A phenylalanine stands out among the mostly charged and aliphatic residues of the site studied here, on the YokE-like PH domain-containing protein from Clostridia. It lies near the exposed edge of a β-sheet, which a 75-residue minibinder is modelled to join. Every structure and outcome below is computed, and none has been measured.

Target sequence: MAIKIYTENFPEKIMEKLFSNHVISQKDDILAVYVNTFLGHINDACIITPEKIIQWINKRNAVERKVLSFKKIKDITYEEKGLYGYINYHLSTKKTFVIKLNRQDGEKFYNLSRETWEKSEE

Starting binder: QFYPYPEERPDGYYDYYYYAGGRYVRLRPLPRPNRWEVTLVVIDEDIGYERTVVYIADGSREEVLREAQRRLRRL

The two are predicted to dock like this:
Amino acid sequence: MAIKIYTENFPEKIMEKLFSNHVISQKDDILAVYVNTFLGHINDACIITPEKIIQWINKRNAVERKVLSFKKIKDITYEEKGLYGYINYHLSTKKTFVIKLNRQDGEKFYNLSRETWEKSEE
Amino acid sequence: QFYPYPEERPDGYYDYYYYAGGRYVRLRPLPRPNRWEVTLVVIDEDIGYERTVVYIADGSREEVLREAQRRLRRL
Repeated sequence: MAIKIYTENFPEKIMEKLFSNHVISQKDDILAVYVNTFLGHINDACIITPEKIIQWINKRNAVERKVLSFKKIKDITYEEKGLYGYINYHLSTKKTFVIKLNRQDGEKFYNLSRETWEKSEE
Repeated sequence: QFYPYPEERPDGYYDYYYYAGGRYVRLRPLPRPNRWEVTLVVIDEDIGYERTVVYIADGSREEVLREAQRRLRRL
């Protein structure tokens, strides 16, 4: 199992899989990719664009894609518990959208998310 | 309630869409009888949120739709 965050030099095979599975499109400007792979298979991924966060999860019986626009985010907070880091996207409607990542890489991805969100509000 | 909207595919088979307020189900028949690719979609434009779940299900269209509706309500 390999977990990596890319901000440049995105691996062609990983990007091809994200495109072919309709996780991202040619219109998306990709700023960062968190990806969890095993034997060439993507278990899950999170993508940062200037406007939105995309999460893709491959479970044994289901594939899930979530998209959250920065437009209505009021705050982004981060906490660690056990083996995981949790990025909390607090929405203008008082709802919270939560992404759970590997603890080792969670804070880095949180910082990237927050930096991008702050620029989107300028 | 859901309102079915069949949509013809280029190969002559039909995808079935069932819509209910910002949520929908797509049932896509697979070559194997009574087997479907089910897509659940939630769109909340007020907060800029989308969620899509795709899974494989076995059963009649009605049985598969009923389970899909149950899952969609929990998203």

The binder's fourth strand runs antiparallel to the target's edge strand. Binder residues Gly48, Glu50, Thr52 and Val54 form backbone hydrogen bonds with target residues Ser69, Val67, Arg65 and Val63, respectively. The intervening side chains rest on the target, with Tyr49 reaching its phenylalanine, Phe97. All mutations are in the binder, and each trial is compared with the baseline, the best design so far.

## Trial 1: G48A and T52I

Together, G48A and T52I are predicted to bind far worse. Both positions pair with the target's backbone, at Ser69 and Arg65, and the variant has no reliable docked pose. One mutation adds a methyl group and the other removes a hydroxyl, but this trial cannot separate their effects.

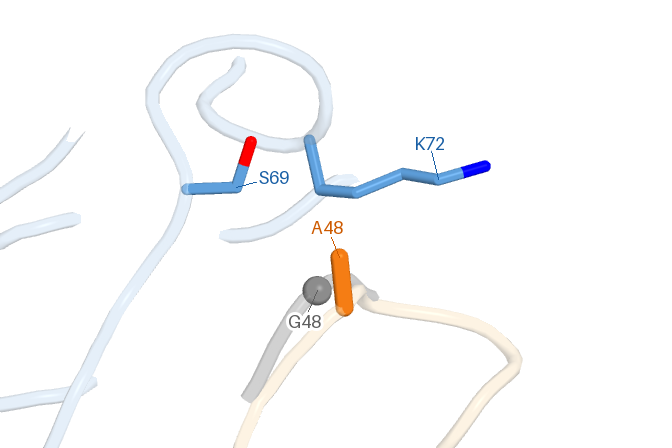
G48A beside target Ser69 and Lys72, with the old side chain gray, the new one orange and target residues blue. Only one of the repeated predictions is pictured each time, with dashes for its possible hydrogen bonds; only those that persist from model to model count as bonds in the text.

## Trial 2: Y55A

Y55A is predicted to be strongly deleterious. Tyr55 covers target Ala62 at the end of the paired strand, and with alanine the complex is no longer modelled with confidence. Because Ala62 is so small, the binder probably has to supply most of the contact surface.

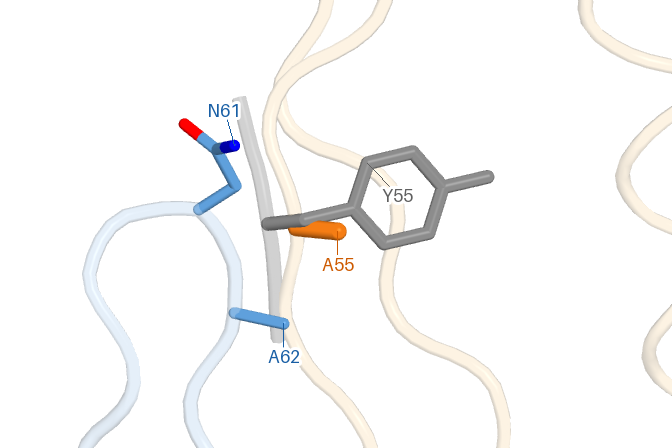
Y55A near target Asn61 and Ala62.

## Trial 3: I47V and E50G

Predicted binding is much worse with I47V and E50G. Loop residue Ile47 originally lies against target Leu91 and Thr93, while Glu50 pairs with Val67. No dependable pose remains. Valine may not reach far enough, or glycine may loosen the strand.

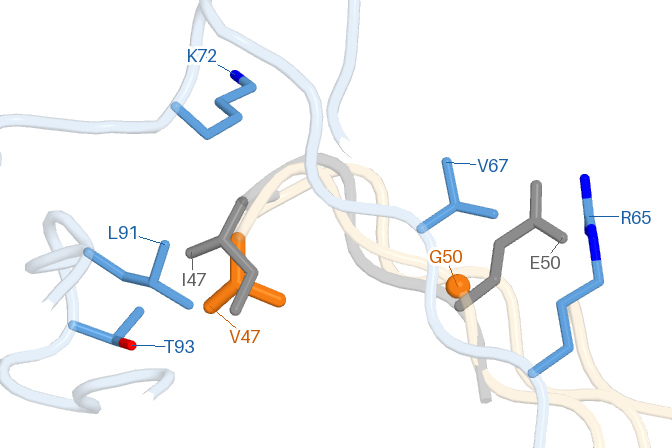
I47V and E50G with target Arg65, Val67, Leu91 and Thr93.

## Trial 4: R51D and T52N

The combination of R51D and T52N is predicted to bind far worse, and its placement is uncertain. Arg51 forms a salt bridge with target Glu64, which aspartate would be expected to repel. Asparagine also favors strands less than threonine does, which could disturb pairing with target Arg65.

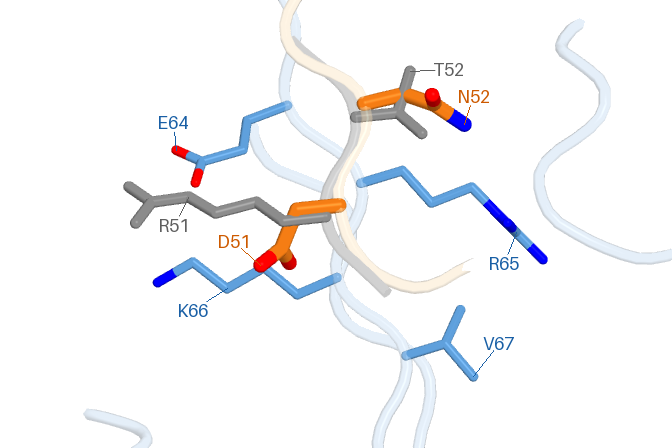
R51D and T52N, laid onto the earlier design's pose, with target Glu64, Arg65 and Lys66.

## Trial 5: Y49K and V53F

Y49K with V53F is predicted to be highly deleterious, leaving no trustworthy pose. Lysine replaces a ring that sits on the target's hydrophobic Leu68 and Phe97, while phenylalanine adds bulk where Val53 meets target Glu64. Either could be a poor fit.

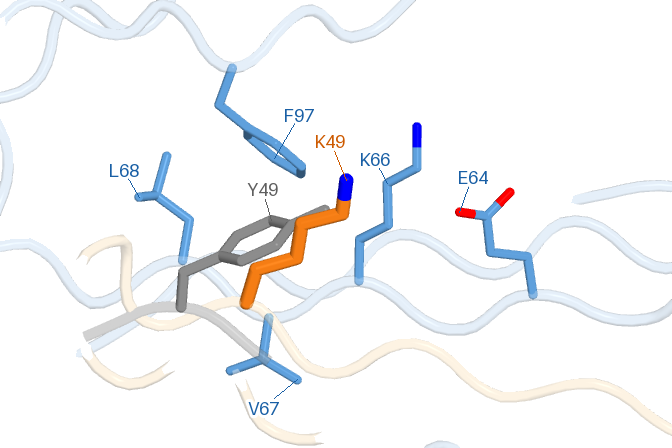
Y49K among target Lys66, Leu68 and Phe97.

## Trial 6: I47M and E50D

With I47M and E50D, the binder is predicted to bind worse. Asp50 keeps the backbone bond to target Val67, but Met47 only grazes Leu91, Thr93 and Lys95, whereas isoleucine sits firmly on the first two. Looser packing may contribute, as may aspartate's weak preference for strands.

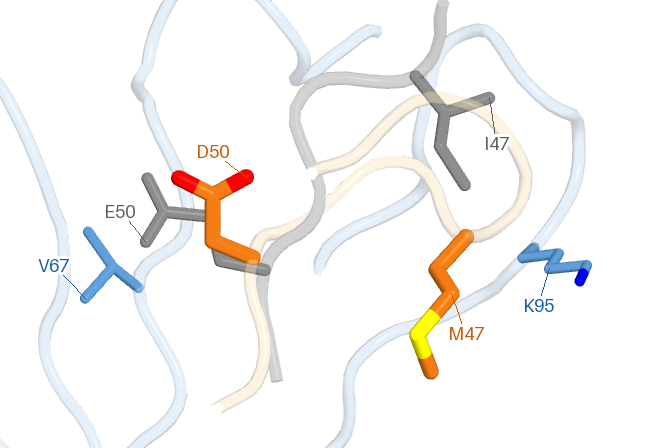
I47M and E50D near target Val67 and Lys95, with the old binder laid onto the new pose.

## Trial 7: Y55V

Y55V is predicted to bind far worse. As with alanine, the contact with target Ala62 gives way to an uncertain pose. Valine suits strands well, so the likelier problem is its short reach.

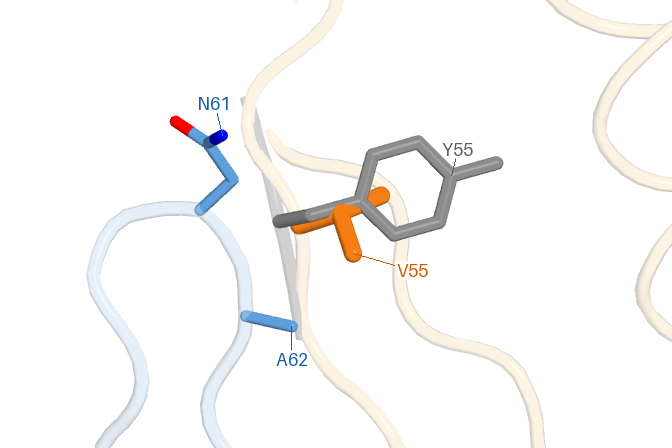
Y55V near target Asn61 and Ala62.

## Trial 8: Y49D

On its own, Y49D is predicted to be severely deleterious. The binder loses the ring that covers target Leu68 and Phe97 and finds no convincing pose. A short, charged side chain is presumably a poor partner for this hydrophobic patch.

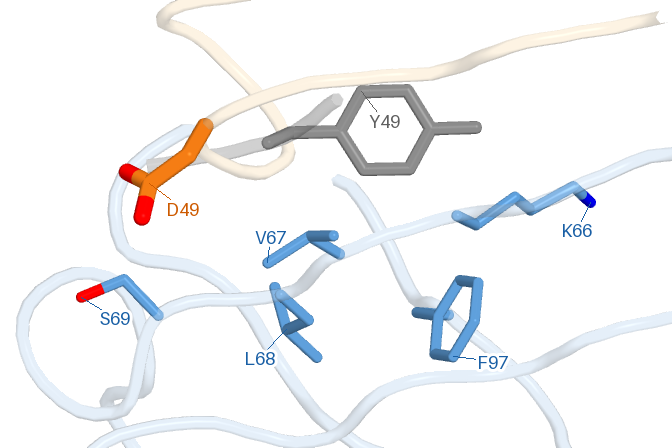
Y49D among target Lys66, Leu68 and Phe97.

## Trial 9: I47Y and Y49F

A design carrying I47Y and Y49F is predicted to bind worse. Tyr47 keeps contact with target Thr93 but loses Leu91, and Phe49 keeps Phe97 but exchanges Leu68 for Lys66. The loss of both leucine contacts may explain the decline, though neither mutation is isolated.

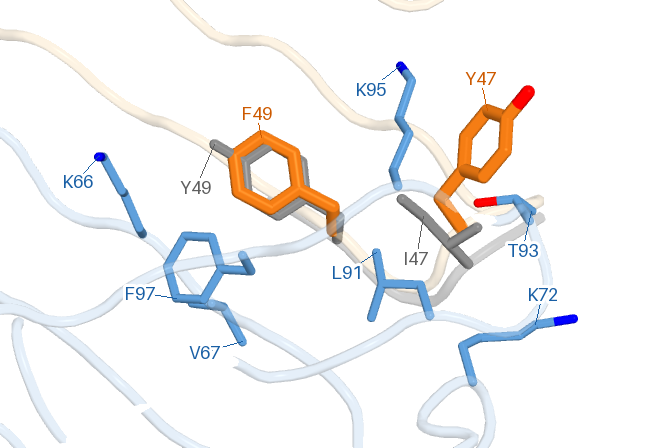
I47Y and Y49F with target Lys66, Leu91, Thr93 and Phe97.

## Trial 10: V54Y

V54Y is predicted to be deleterious. Tyrosine preserves the backbone bond to target Val63 and adds side-chain packing against it, so the contacts do not explain the result.

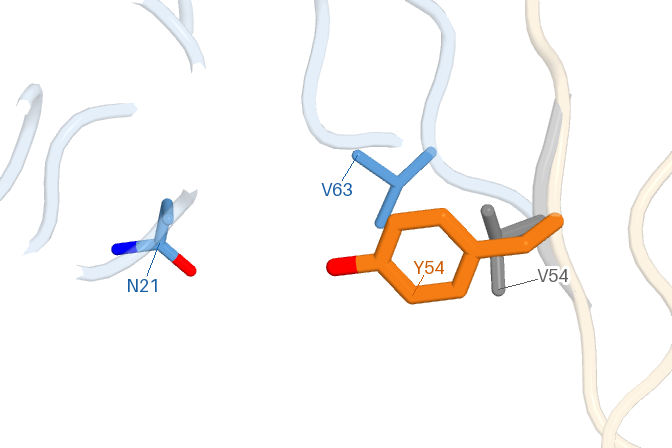
V54Y with target Asn21 and Val63.

## Trial 11: D46L and Y55L

D46L and Y55L together are predicted to bind worse. Leu46 gains a backbone hydrogen bond to target Lys72, which Asp46 only brushes, and Leu55 still covers Ala62. The decline is milder than with alanine or valine at 55, consistent with a need for reach, although D46L clouds the comparison.

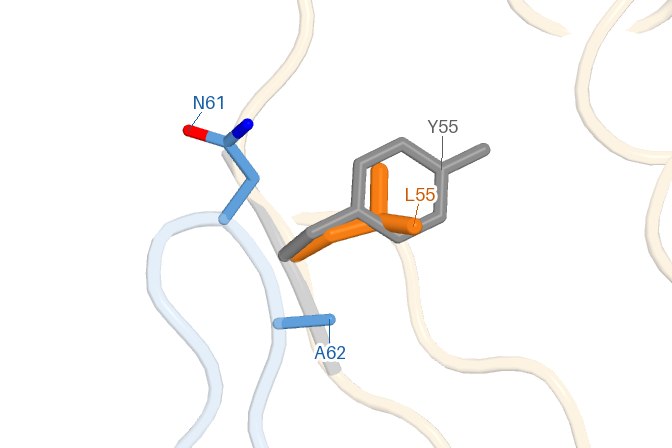
Y55L near target Asn61 and Ala62.

## Trial 12: R51Q

R51Q is predicted to bind better and becomes the baseline. Arg51 bridges to target Glu64 but also lies close to the positive charge of Lys66. Neutral glutamine hydrogen-bonds to Glu64 and still rests on Lys66. Relief from repulsion plausibly outweighs the lost salt bridge.

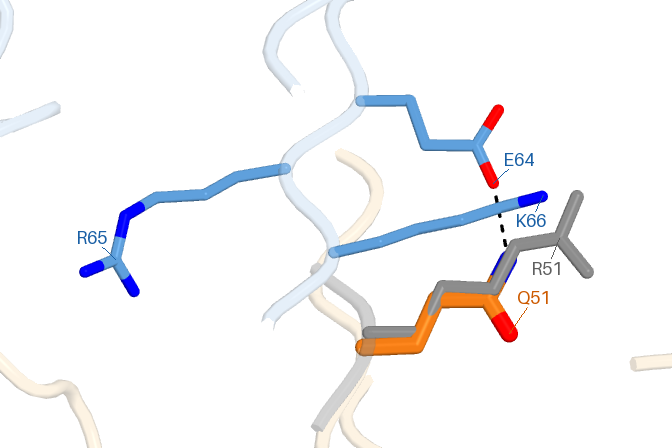
R51Q with target Glu64, Arg65 and Lys66.

## Trial 13: T52I

Against the new baseline, T52I is predicted to bind far worse. The backbone bond to target Arg65 survives, and binder Glu50 even gains a salt bridge with that arginine, so the contacts offer no explanation. T52I alone could, however, account for the result of trial 1.

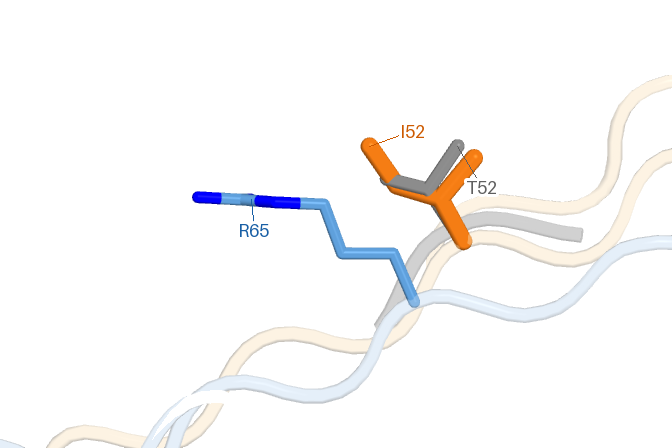
T52I beside target Arg65.

## Trial 14: G48A and V54T

The pair G48A and V54T is predicted to be beneficial, and both join R51Q in the baseline. The backbone bonds to target Ser69 and Val63 persist, and the methyl group of Ala48 now meets Lys72. Alanine may also stiffen the strand, while threonine keeps valine's branched shape with added polarity. Their separate contributions are unknown.

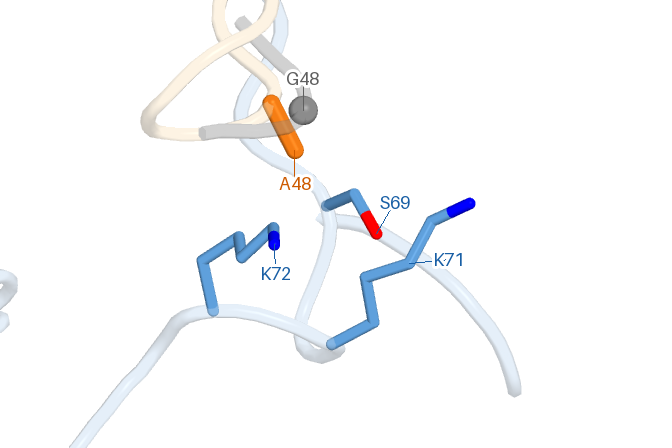
G48A with target Ser69, Lys71 and Lys72.

## Trial 15: D46E and Y49P

D46E with Y49P is predicted to bind much worse, with no credible pose. Asp46 has only a glancing contact with target Lys72, whereas Tyr49 in the baseline spans Lys66, Leu68 and Phe97. Proline is the likelier cause, since it removes the ring and tends to distort strands.

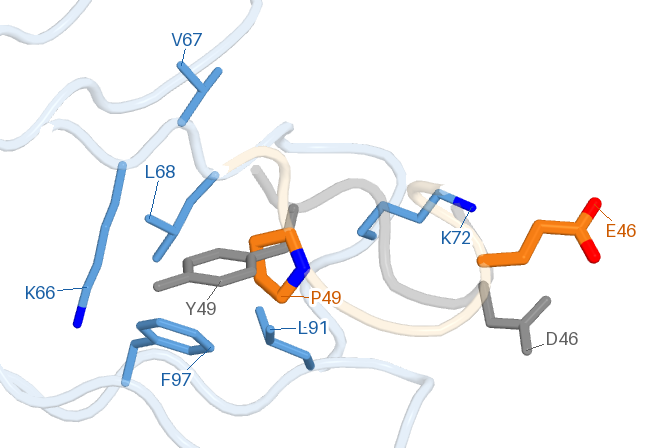
Y49P and D46E with target Lys66, Leu68, Lys72 and Phe97.

## Trial 16: E45L and I47M

Combining E45L and I47M is predicted to be strongly deleterious. Leu45 loses glutamate's faint contact with target Lys72, and Met47 meets Leu91 and Thr93 where the baseline's isoleucine meets Leu91 and Lys95. Binder Tyr49 also loses Lys66 and Leu68, suggesting that changes in the loop unsettle the neighboring strand.

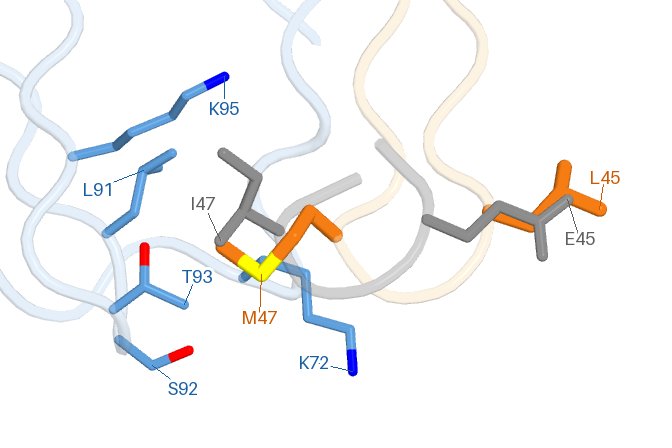
I47M and E45L with target Lys72, Leu91, Thr93 and Lys95.

## Trial 17: E50I and T54I

E50I and T54I are predicted to bind far worse. Both backbone bonds remain, but Ile50 lacks the packing that Glu50 makes on target Val67. This small change does not readily explain so large a decline; the polar side chains may simply suit this face of the strand better.

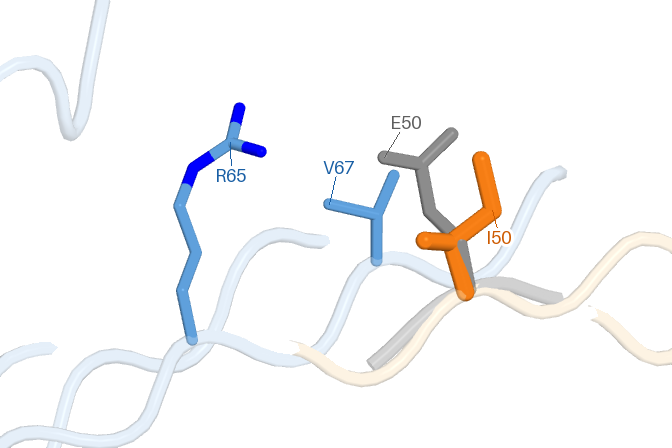
E50I with target Arg65 and Val67.

## What the predictions favor

The best design overall is that of trial 14, carrying G48A, R51Q and V54T. It is predicted to bind far better than the starting binder, with a confidently modelled interface.

Final binder: QFYPYPEERPDGYYDYYYYAGGRYVRLRPLPRPNRWEVTLVVIDEDIAYEQTVTYIADGSREEVLREAQRRLRRL

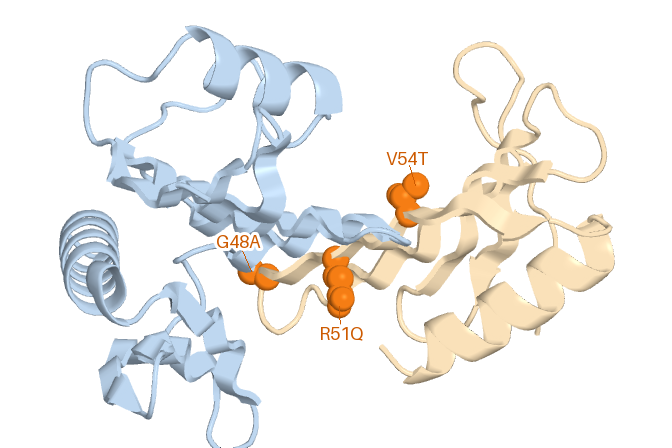
The final complex, with the target pale blue, the binder pale orange and side chains that differ from the start as orange spheres.

The predictions favor a regular strand whose positions 48, 50, 52 and 54 pair with the target's backbone from Ser69 to Val63. Alanine, glutamate, threonine and threonine fill these positions in the best design, with the clearest evidence for Thr52.

On the strand's other face, they favor tyrosine at 49 over target Leu68 and Phe97, neutral glutamine at 51 between Glu64 and Lys66, and a large side chain at 55, with tyrosine the best tried, over Ala62. Binder Val53 rests on Glu64, Ile47 on Leu91 and Lys95, and Asp44 forms a salt bridge with Lys95, though none of these is tested alone.

The changes to avoid are charge or proline at 49, charge at 51, short side chains at 55, and larger hydrophobic residues at 52 or 54. Added contacts alone are a poor guide, since several variants gain one and are still predicted to bind worse.